# Nanobody swaps at the surface of Helmi_20270

A loop aspartate, ringed by the nanobody's CDR1 and CDR2, was the most distinctive residue of the binding site on the bacterial UPF0235 protein Helmi_20270. A leucine sat beside it, while much of the remaining site was rich in arginine.

Target sequence: MGWIQEQPGGSIRFRIRVQPRASKNEVCGLLDDALKVRLTAPPVDGEANAACLQFIAKTLGLSRSQVRLVAGETSRLKTLEVEGVSAEDLRKRFDI

Starting nanobody (VHH): EVQLLESGGGEVQPGGSLRLSCAASGFTFSDYYMSWYRQAPGKQREWVSTISTRGSTAYAESVKGRFTISRDNAKNTLYLQMSSLRAEDTAVYYCARDPEGDDMYDPDDYMDVWGQGTLVTVKP

In silico complex, binder last:
């Protein structure tokens, strides 16, 4: 039940909190009920969302098409959906 | 008016320990996420650790298992307990206030208040 929500079709939803303009892309860990993610991308255009999804896909070993933004297009608090990864593997890949 | 003052830095041998403190004033300390950053000579400032308002913690991979962030809201103080120190931990350490809960980002910097830093030197 925690911070990950498994969906009926086997996909997984979870929340992230984005820190833009960071010195490097990194997954920082779970803070409260959202995964903190630092991104080098600036927050001033739509490319920050694309950079976020690409970084999450790379971290999980997934293709970009397996990761989508469900909510939070204009917010640092975002809901993502991923498919093709188990909850166990996801936690291992995020080191949580 | 908002001020952050780090202390506790110094010289230490490899494998040693230090405890850094950051005294906060001029704001409601318990309402903010707080972070430690560090900057080694000639390098970019890097994130070390963050603690949430509820006490949840996260760490950079390079310091996991060796550093512990904590806060004492009654004393308006942030701490970093460092152990198993290595030469690569040599840096100026800064505490920072995190403006959580706002969708609007400063395009130049995400953190809005920084201390002046405290130097940690781990002898080679």
């Amino acid at each position: 039940m925690g911070w990950i929500q498994e969906q009926p079709g086997g996909s997984i939803r979870f929340r992230i909190r984005v820190q833009p303009r960071a010195s490097k892309n990194e997954v920082c860990g779970l803070l409260d009920d959202a995964l903190k993610v630092r991104l080098t991308a600036p927050p001033v255009d739509g490319e920050a969302n694309a950079a976020c999804l690409q970084f999450i896909a790379k971290t999980l070993g997934l293709s970009r098409s397996q990761v989508r933004l469900v909510a939070g297009e204009t917010s640092r608090l975002k809901t993502l959906e991923v498919e093709g990864v188990s909850a166990e593997d996801l936690r291992k890949r995020f080191d949580i | 008016e908002v001020q952050l003052l780090e202390s506790g830095g110094g010289e230490v041998q490899p494998g040693g320990s230090l405890r850094l403190s950051c005294a906060a004033s001029g704001f409601t300390f318990s309402d903010y996420y707080m972070s430690w950053y560090r900057q080694a000579p000639g390098k970019q400032r890097e994130w070390v650790s963050t603690i949430s308002t509820r006490g949840s913690t996260a760490y950079a991979e390079s310091v996991k298992g060796r550093f512990t962030i904590s806060r004492d809201n009654a004393k308006n103080t942030l701490y970093l307990q460092m152990s198993s120190l290595r030469a690569e931990d040599t840096a100026v350490y800064y505490c920072a206030r995190d403006p959580e809960g706002d969708d609007m980002y400063d395009p130049d910097d995400y953190m809005d208040v920084w201390g002046q830093g405290t130097l940690v030197t781990v002898k080679p």

All complexes were computer models, and the outcomes drawn from them were predictions, not measurements. Numbering runs sequentially along each chain rather than by an antibody scheme, and every swap was made in the binder.

## The CDR3 tyrosines

The predicted effect of Y110D, in CDR3, was neutral. The tyrosine had rested against target Q19 and hydrogen-bonded to target K36, whereas the aspartate held no lasting contact. Binder Y105 gained packing on target T74, possibly offsetting the loss, and the starting design was kept.

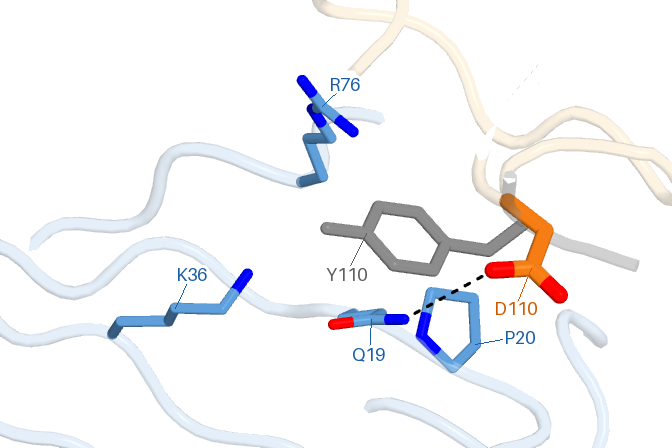
Y110D near target Q19, P20, K36 and R76, with the old side chain gray, the new one orange and target residues blue. Dashes in these pictures mark polar contacts in a single prediction; the text goes by what most predictions agree on, which may be fewer bonds.

Y105L, in the same loop, also left the prediction about level and was not adopted. The ring had lain against target P20, P43 and R76, while leucine only grazed R76. That packing appeared dispensable in this design.

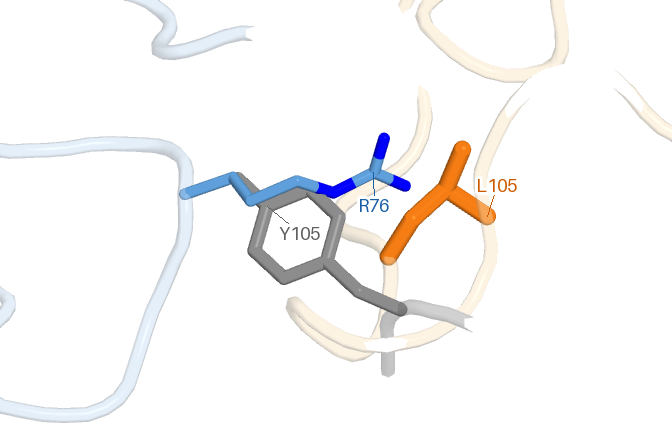
Y105L beside target R76, with the old binder laid onto the new pose.

## CDR2 and the target's L31 and D32

R54K made no appreciable predicted difference, so arginine stayed. Both side chains leaned on target D32, suggesting that either long, positive residue suited this acidic spot.

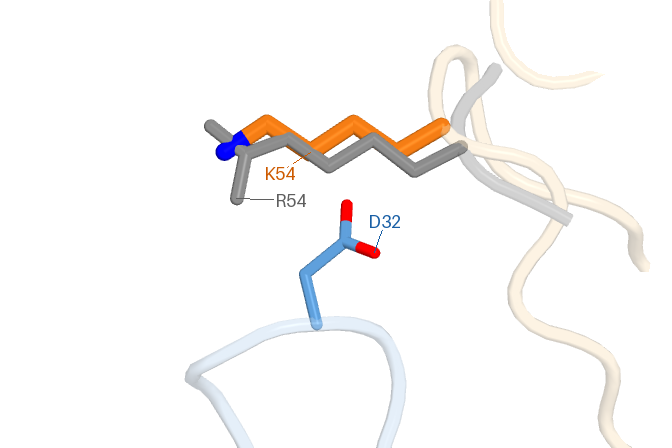
R54K beside target D32.

S56G had a negative predicted effect and was dropped. Serine had packed against target L31 and D32 and hydrogen-bonded to the D32 backbone, but the mutant could not be placed reliably on the target. Glycine removes the hydroxyl and loosens the backbone, either of which might have unsettled CDR2.

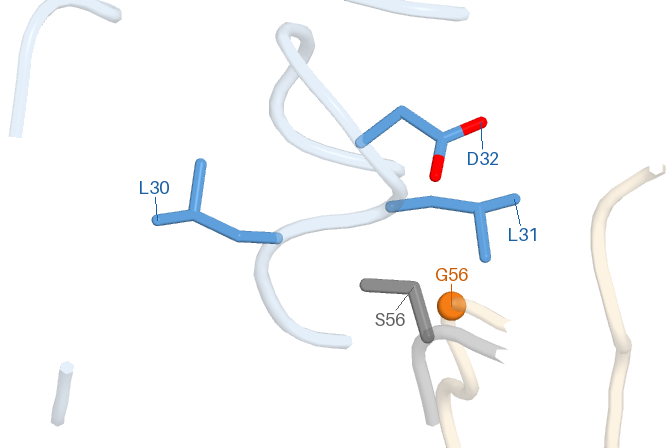
S56G near target L30, L31 and D32.

For S52R, the predicted effect was strongly negative. The small serine had hydrogen-bonded to target D32, and with arginine no dependable binding pose emerged. Although its charge complemented D32, arginine was probably too large for the space, and serine was retained.

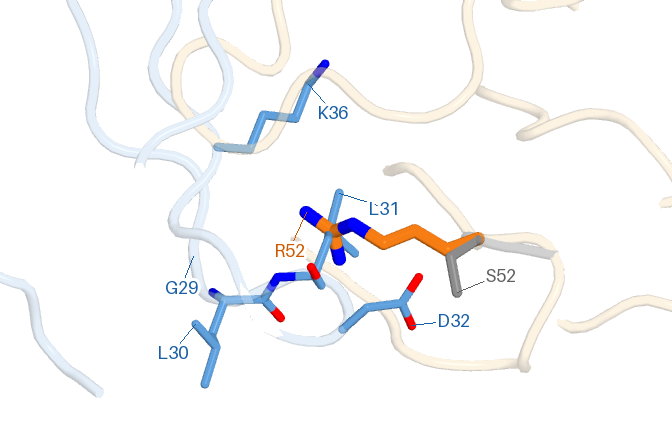
The S52R mutant laid onto the earlier design's pose, near target G29, L30, L31, D32 and K36.

## CDR3 and CDR2 at the charged patches

P107Y, in CDR3, had a positive predicted effect and became the best design so far. The proline backbone had hydrogen-bonded to target R21, whereas tyrosine merely brushed target P43 and R76. Elsewhere, binder D98 moved its salt bridge from target K36 to R76, the backbone of binder G101 bonded to R76, and binder D102 paired with target R17. The benefit therefore seemed to come from a rearranged loop more than from the ring itself.

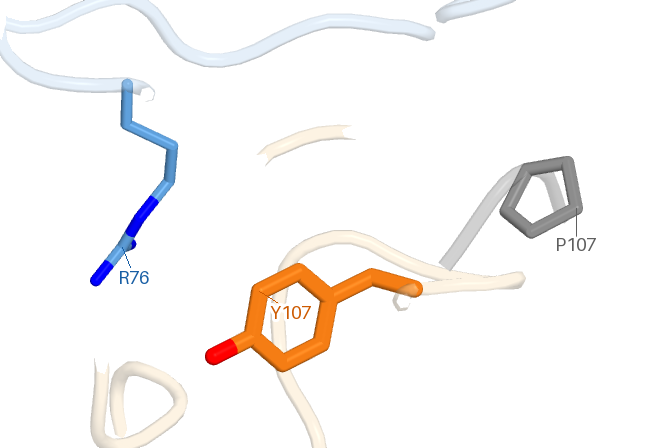
P107Y beside target R76, with the old binder superposed on the new pose.

Repeated on this new background, S52R again had a large negative predicted effect and was discarded. Replacing the serine that bonded to target D32 once more left no trustworthy pose, so the altered CDR3 had apparently not relieved the problem in CDR2.

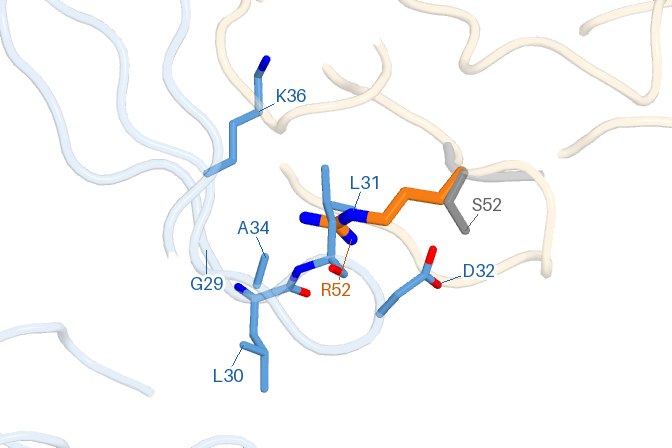
The S52R mutant laid onto the preceding design's pose, near target residues including L31, D32, A34 and K36.

The predicted effect of D98E, at the base of CDR3, was positive, making P107Y+D98E the best design so far. Aspartate had formed a salt bridge with target R76 alone, while glutamate bridged R17, K36 and R76. Binder Y33 also gained packing on R17. The extra methylene probably carried the same charge farther into this basic cluster.

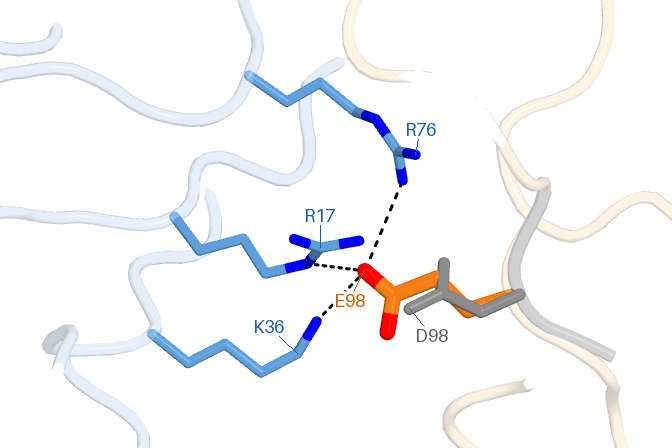
D98E among target R17, K36 and R76.

Y110D, tried on the double mutant, was again neutral in prediction and was set aside. Here the tyrosine had lain against target P20 and R21, and aspartate touched Q19 instead, apparently an even trade.

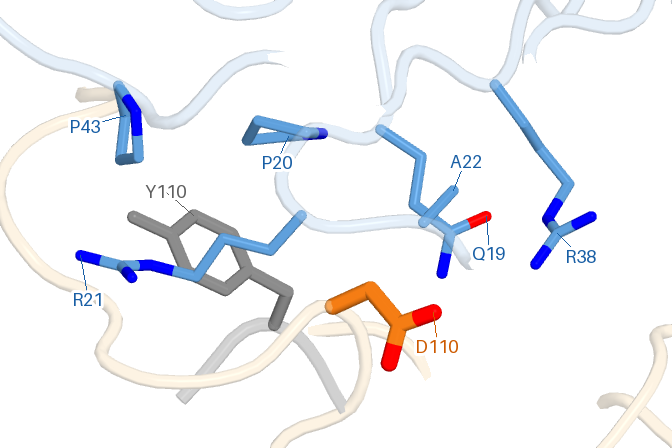
Y110D near target Q19, P20, R21, A22, R38 and P43.

Reversing a charge with E98K produced a strongly negative predicted effect. Glutamate had paired with target R17, K36 and R76, while the lysine mutant found no convincing pose. Repulsion from these positive residues was the likely cause, and E98 was kept.

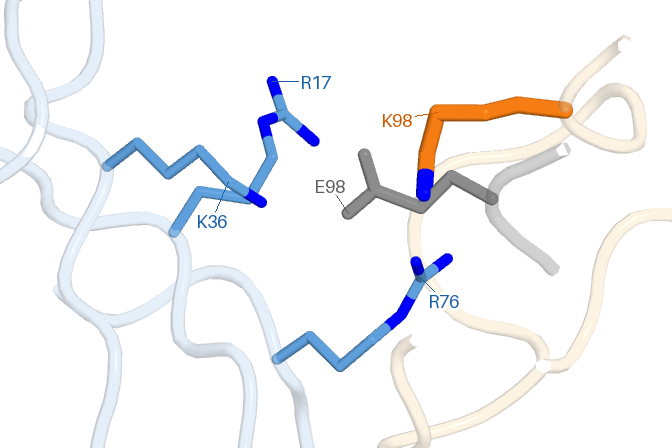
E98K with target R17, K36 and R76.

## CDR3 along the target's loops and strands

Y107V was predicted to be neutral, and tyrosine remained. Faint contact with target P43 and R76 gave way to equally faint contact with R21. This supported the idea that the earlier gain came from removing proline, with no particular need for an aromatic ring.

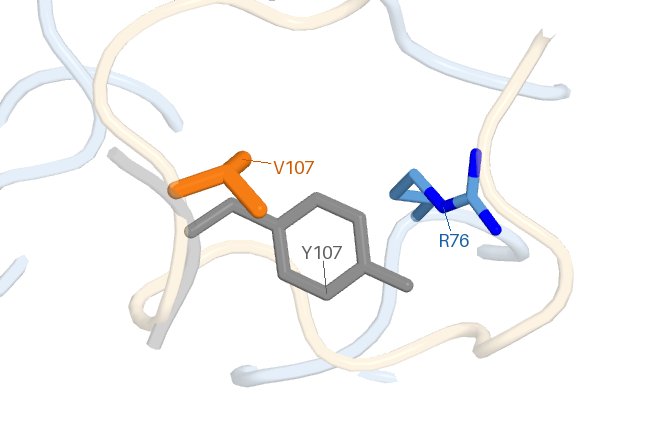
Y107V beside target R76.

Shortening a side chain with M104A had no clear predicted effect and was not carried forward. Methionine had packed against target V18, P20, A48, R76 and K78, with a backbone hydrogen bond to T74, whereas alanine only skimmed T74. The contacts did not explain why so much packing could be spared.

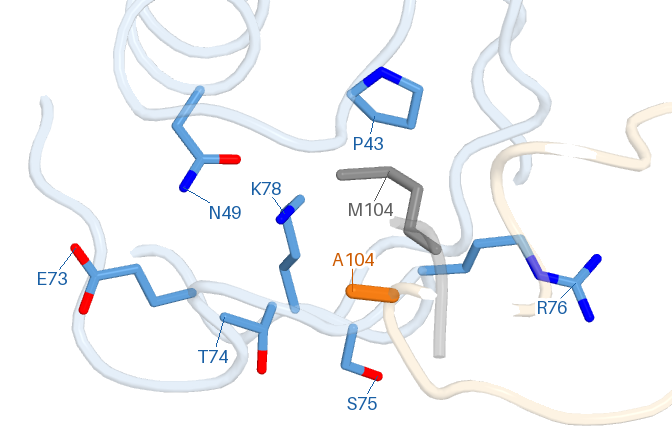
M104A near target residues including P43, T74, R76 and K78.

With Y110G the predicted effect was positive, and P107Y+D98E+Y110G became the best design so far. Tyrosine's packing on target P20 and R21 was replaced by light contact with Q19, P20 and R21. Binder D102 now packed against target L77, and binder Y105 met target P20 and hydrogen-bonded to R76. Target T74 lost its backbone bond to binder M104 and its packing with Y105. Since aspartate had removed the same ring without benefit, glycine's minimal size or backbone freedom may have let the loop settle differently.

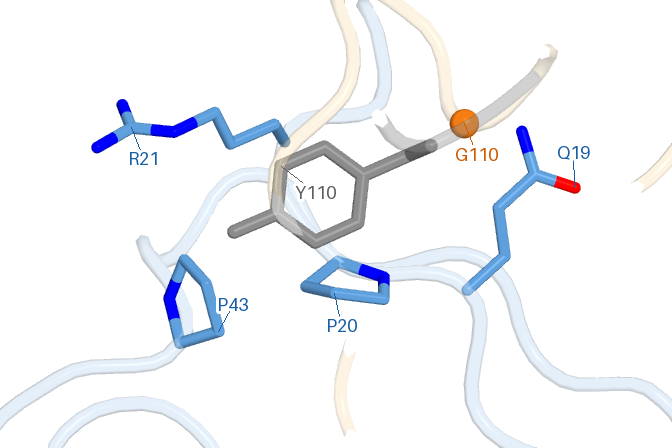
Y110G near target Q19, P20, R21 and P43.

D108F gave a negative predicted effect and was rejected. Aspartate had only just reached target R21, and phenylalanine found no stable partner. The swap may have exposed a hydrophobic ring while removing a charge that suited the basic surroundings.

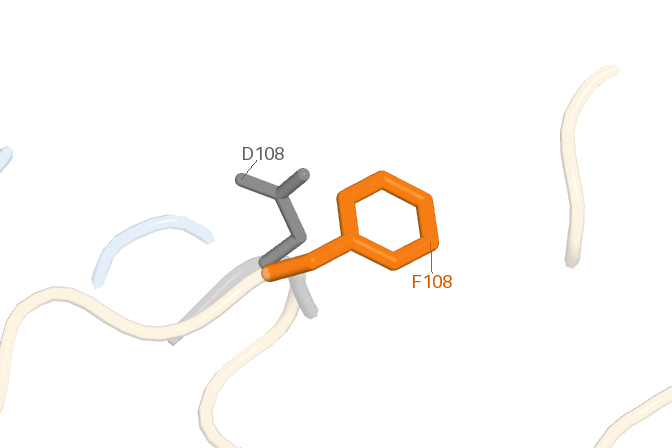
D108F, with no target residue close enough to be drawn.

The reversion E98D was strongly negative in its predicted effect, so glutamate stayed. The shorter acid kept the salt bridge to target R76 but lost those to R17 and K36. Binder D102 also lost its backbone bond to R76 and its packing on target L77, and binder M104 left target P43. Charge alone seemed insufficient here without the reach of glutamate.

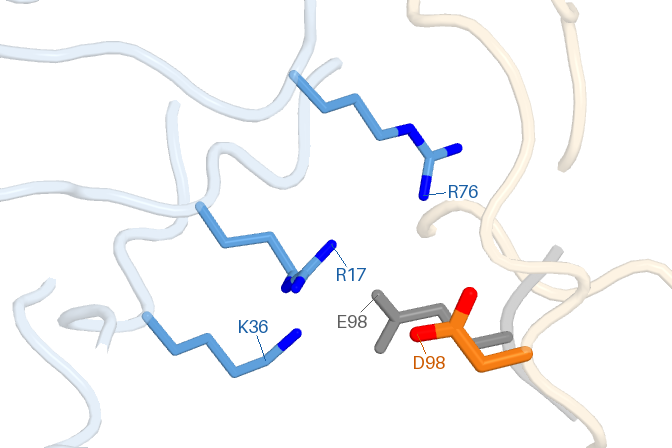
E98D among target R17, K36 and R76.

The prediction was essentially unchanged by D103Y, which was not retained. Old and new side chains alike only grazed target R76. Binder Y105 lost its contacts with target P20 and R76 at no evident cost, consistent with the earlier tolerance of Y105L.

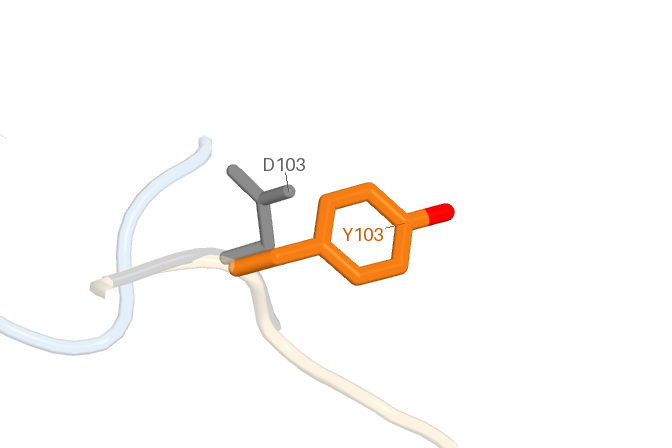
D103Y, with no target residue near enough to appear.

A negative predicted effect followed D109T, and aspartate was kept. It had formed a salt bridge with target R38 and a hydrogen bond to the S23 backbone, while its own backbone bonded to target Q19 and R21. Threonine preserved only the Q19 bond. Binder M104 and Y105 regained contact with target T74, and Y105 reached V44, but binder R54, D102 and Y105 lost their respective contacts with target D33, L77 and P20. The aspartate probably anchored this end of CDR3.

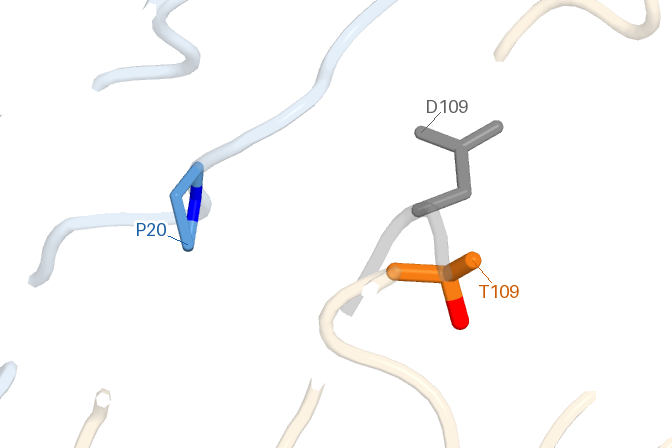
D109T near target P20, with the old binder laid onto the new pose.

Y107E had a negative predicted effect and was also dropped. Tyrosine had lightly touched target P20 and R21, and glutamate brushed R21 without forming a salt bridge. Binder Y105 lost its packing on P20 and its bond to target R76, but similar losses had been harmless with D103Y, so the contacts left the cause unclear.

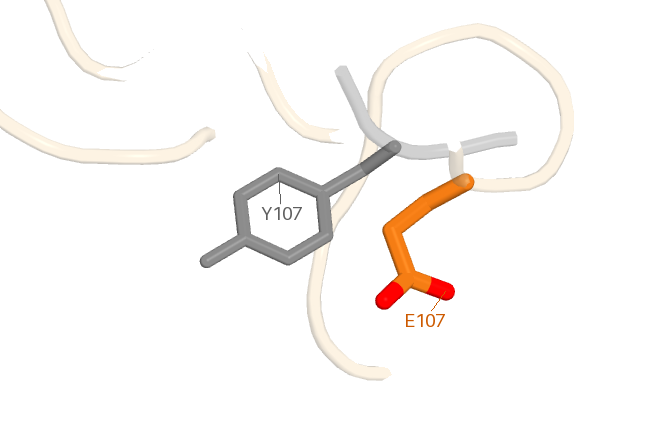
Y107E, with no target residue within drawing distance.

For D108W the predicted effect was negative, leaving the best design so far unchanged. Aspartate's slight contact with target R21 disappeared, and tryptophan made no persistent one. Binder D109 gained contacts with target Q19 and A22 but lost its bond to S23, and binder D106 no longer packed on R21. As with phenylalanine, a large ring seemed a poor substitute for an acid at this edge.

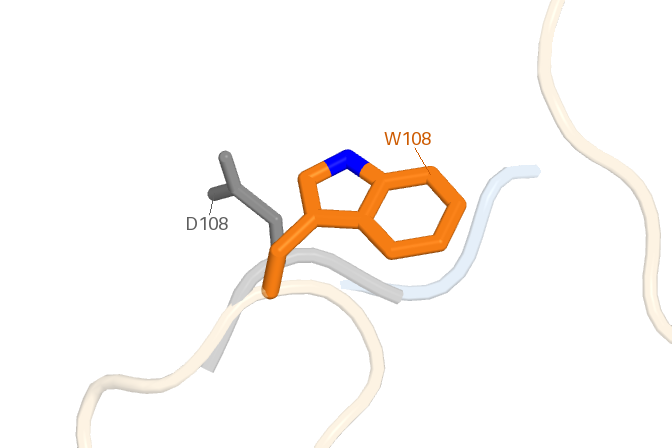
D108W, with no target residue close enough to show.

## The whole interface

The overall best design was P107Y+D98E+Y110G. Its predicted binding was far better than that of the starting nanobody, and its interface was modelled with confidence.

Final sequence: EVQLLESGGGEVQPGGSLRLSCAASGFTFSDYYMSWYRQAPGKQREWVSTISTRGSTAYAESVKGRFTISRDNAKNTLYLQMSSLRAEDTAVYYCAREPEGDDMYDYDDGMDVWGQGTLVTVKP

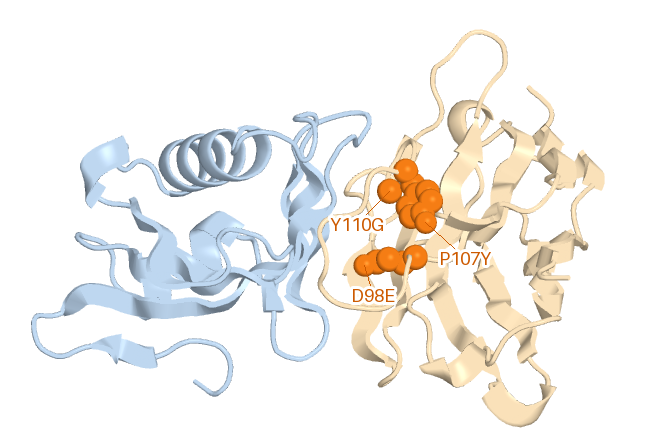
The final complex, with the target pale blue, the binder pale orange and the side chains that differ from the start as orange spheres.

The predictions favored well-placed acids in CDR3: a glutamate at binder position 98, long enough to span target R17, K36 and R76, and an aspartate at 109 facing target R38. In CDR2 they favored small, hydrogen-bonding serines at 52 and 56 against target D32, with either arginine or lysine at 54. Binder Y33, W47, T50 and A58 supplied packing around target C28 and L31, although these positions were never varied.

The shape of CDR3 appeared to matter more than its bulk. Glycine was preferred at binder position 110, and tyrosine or valine in place of proline at 107, while 103, 104 and 105 each tolerated the swap tried. The predictions argued against a shorter acid or a positive charge at 98, arginine at 52, glycine at 56, glutamate at 107, aromatic rings at 108 and threonine at 109.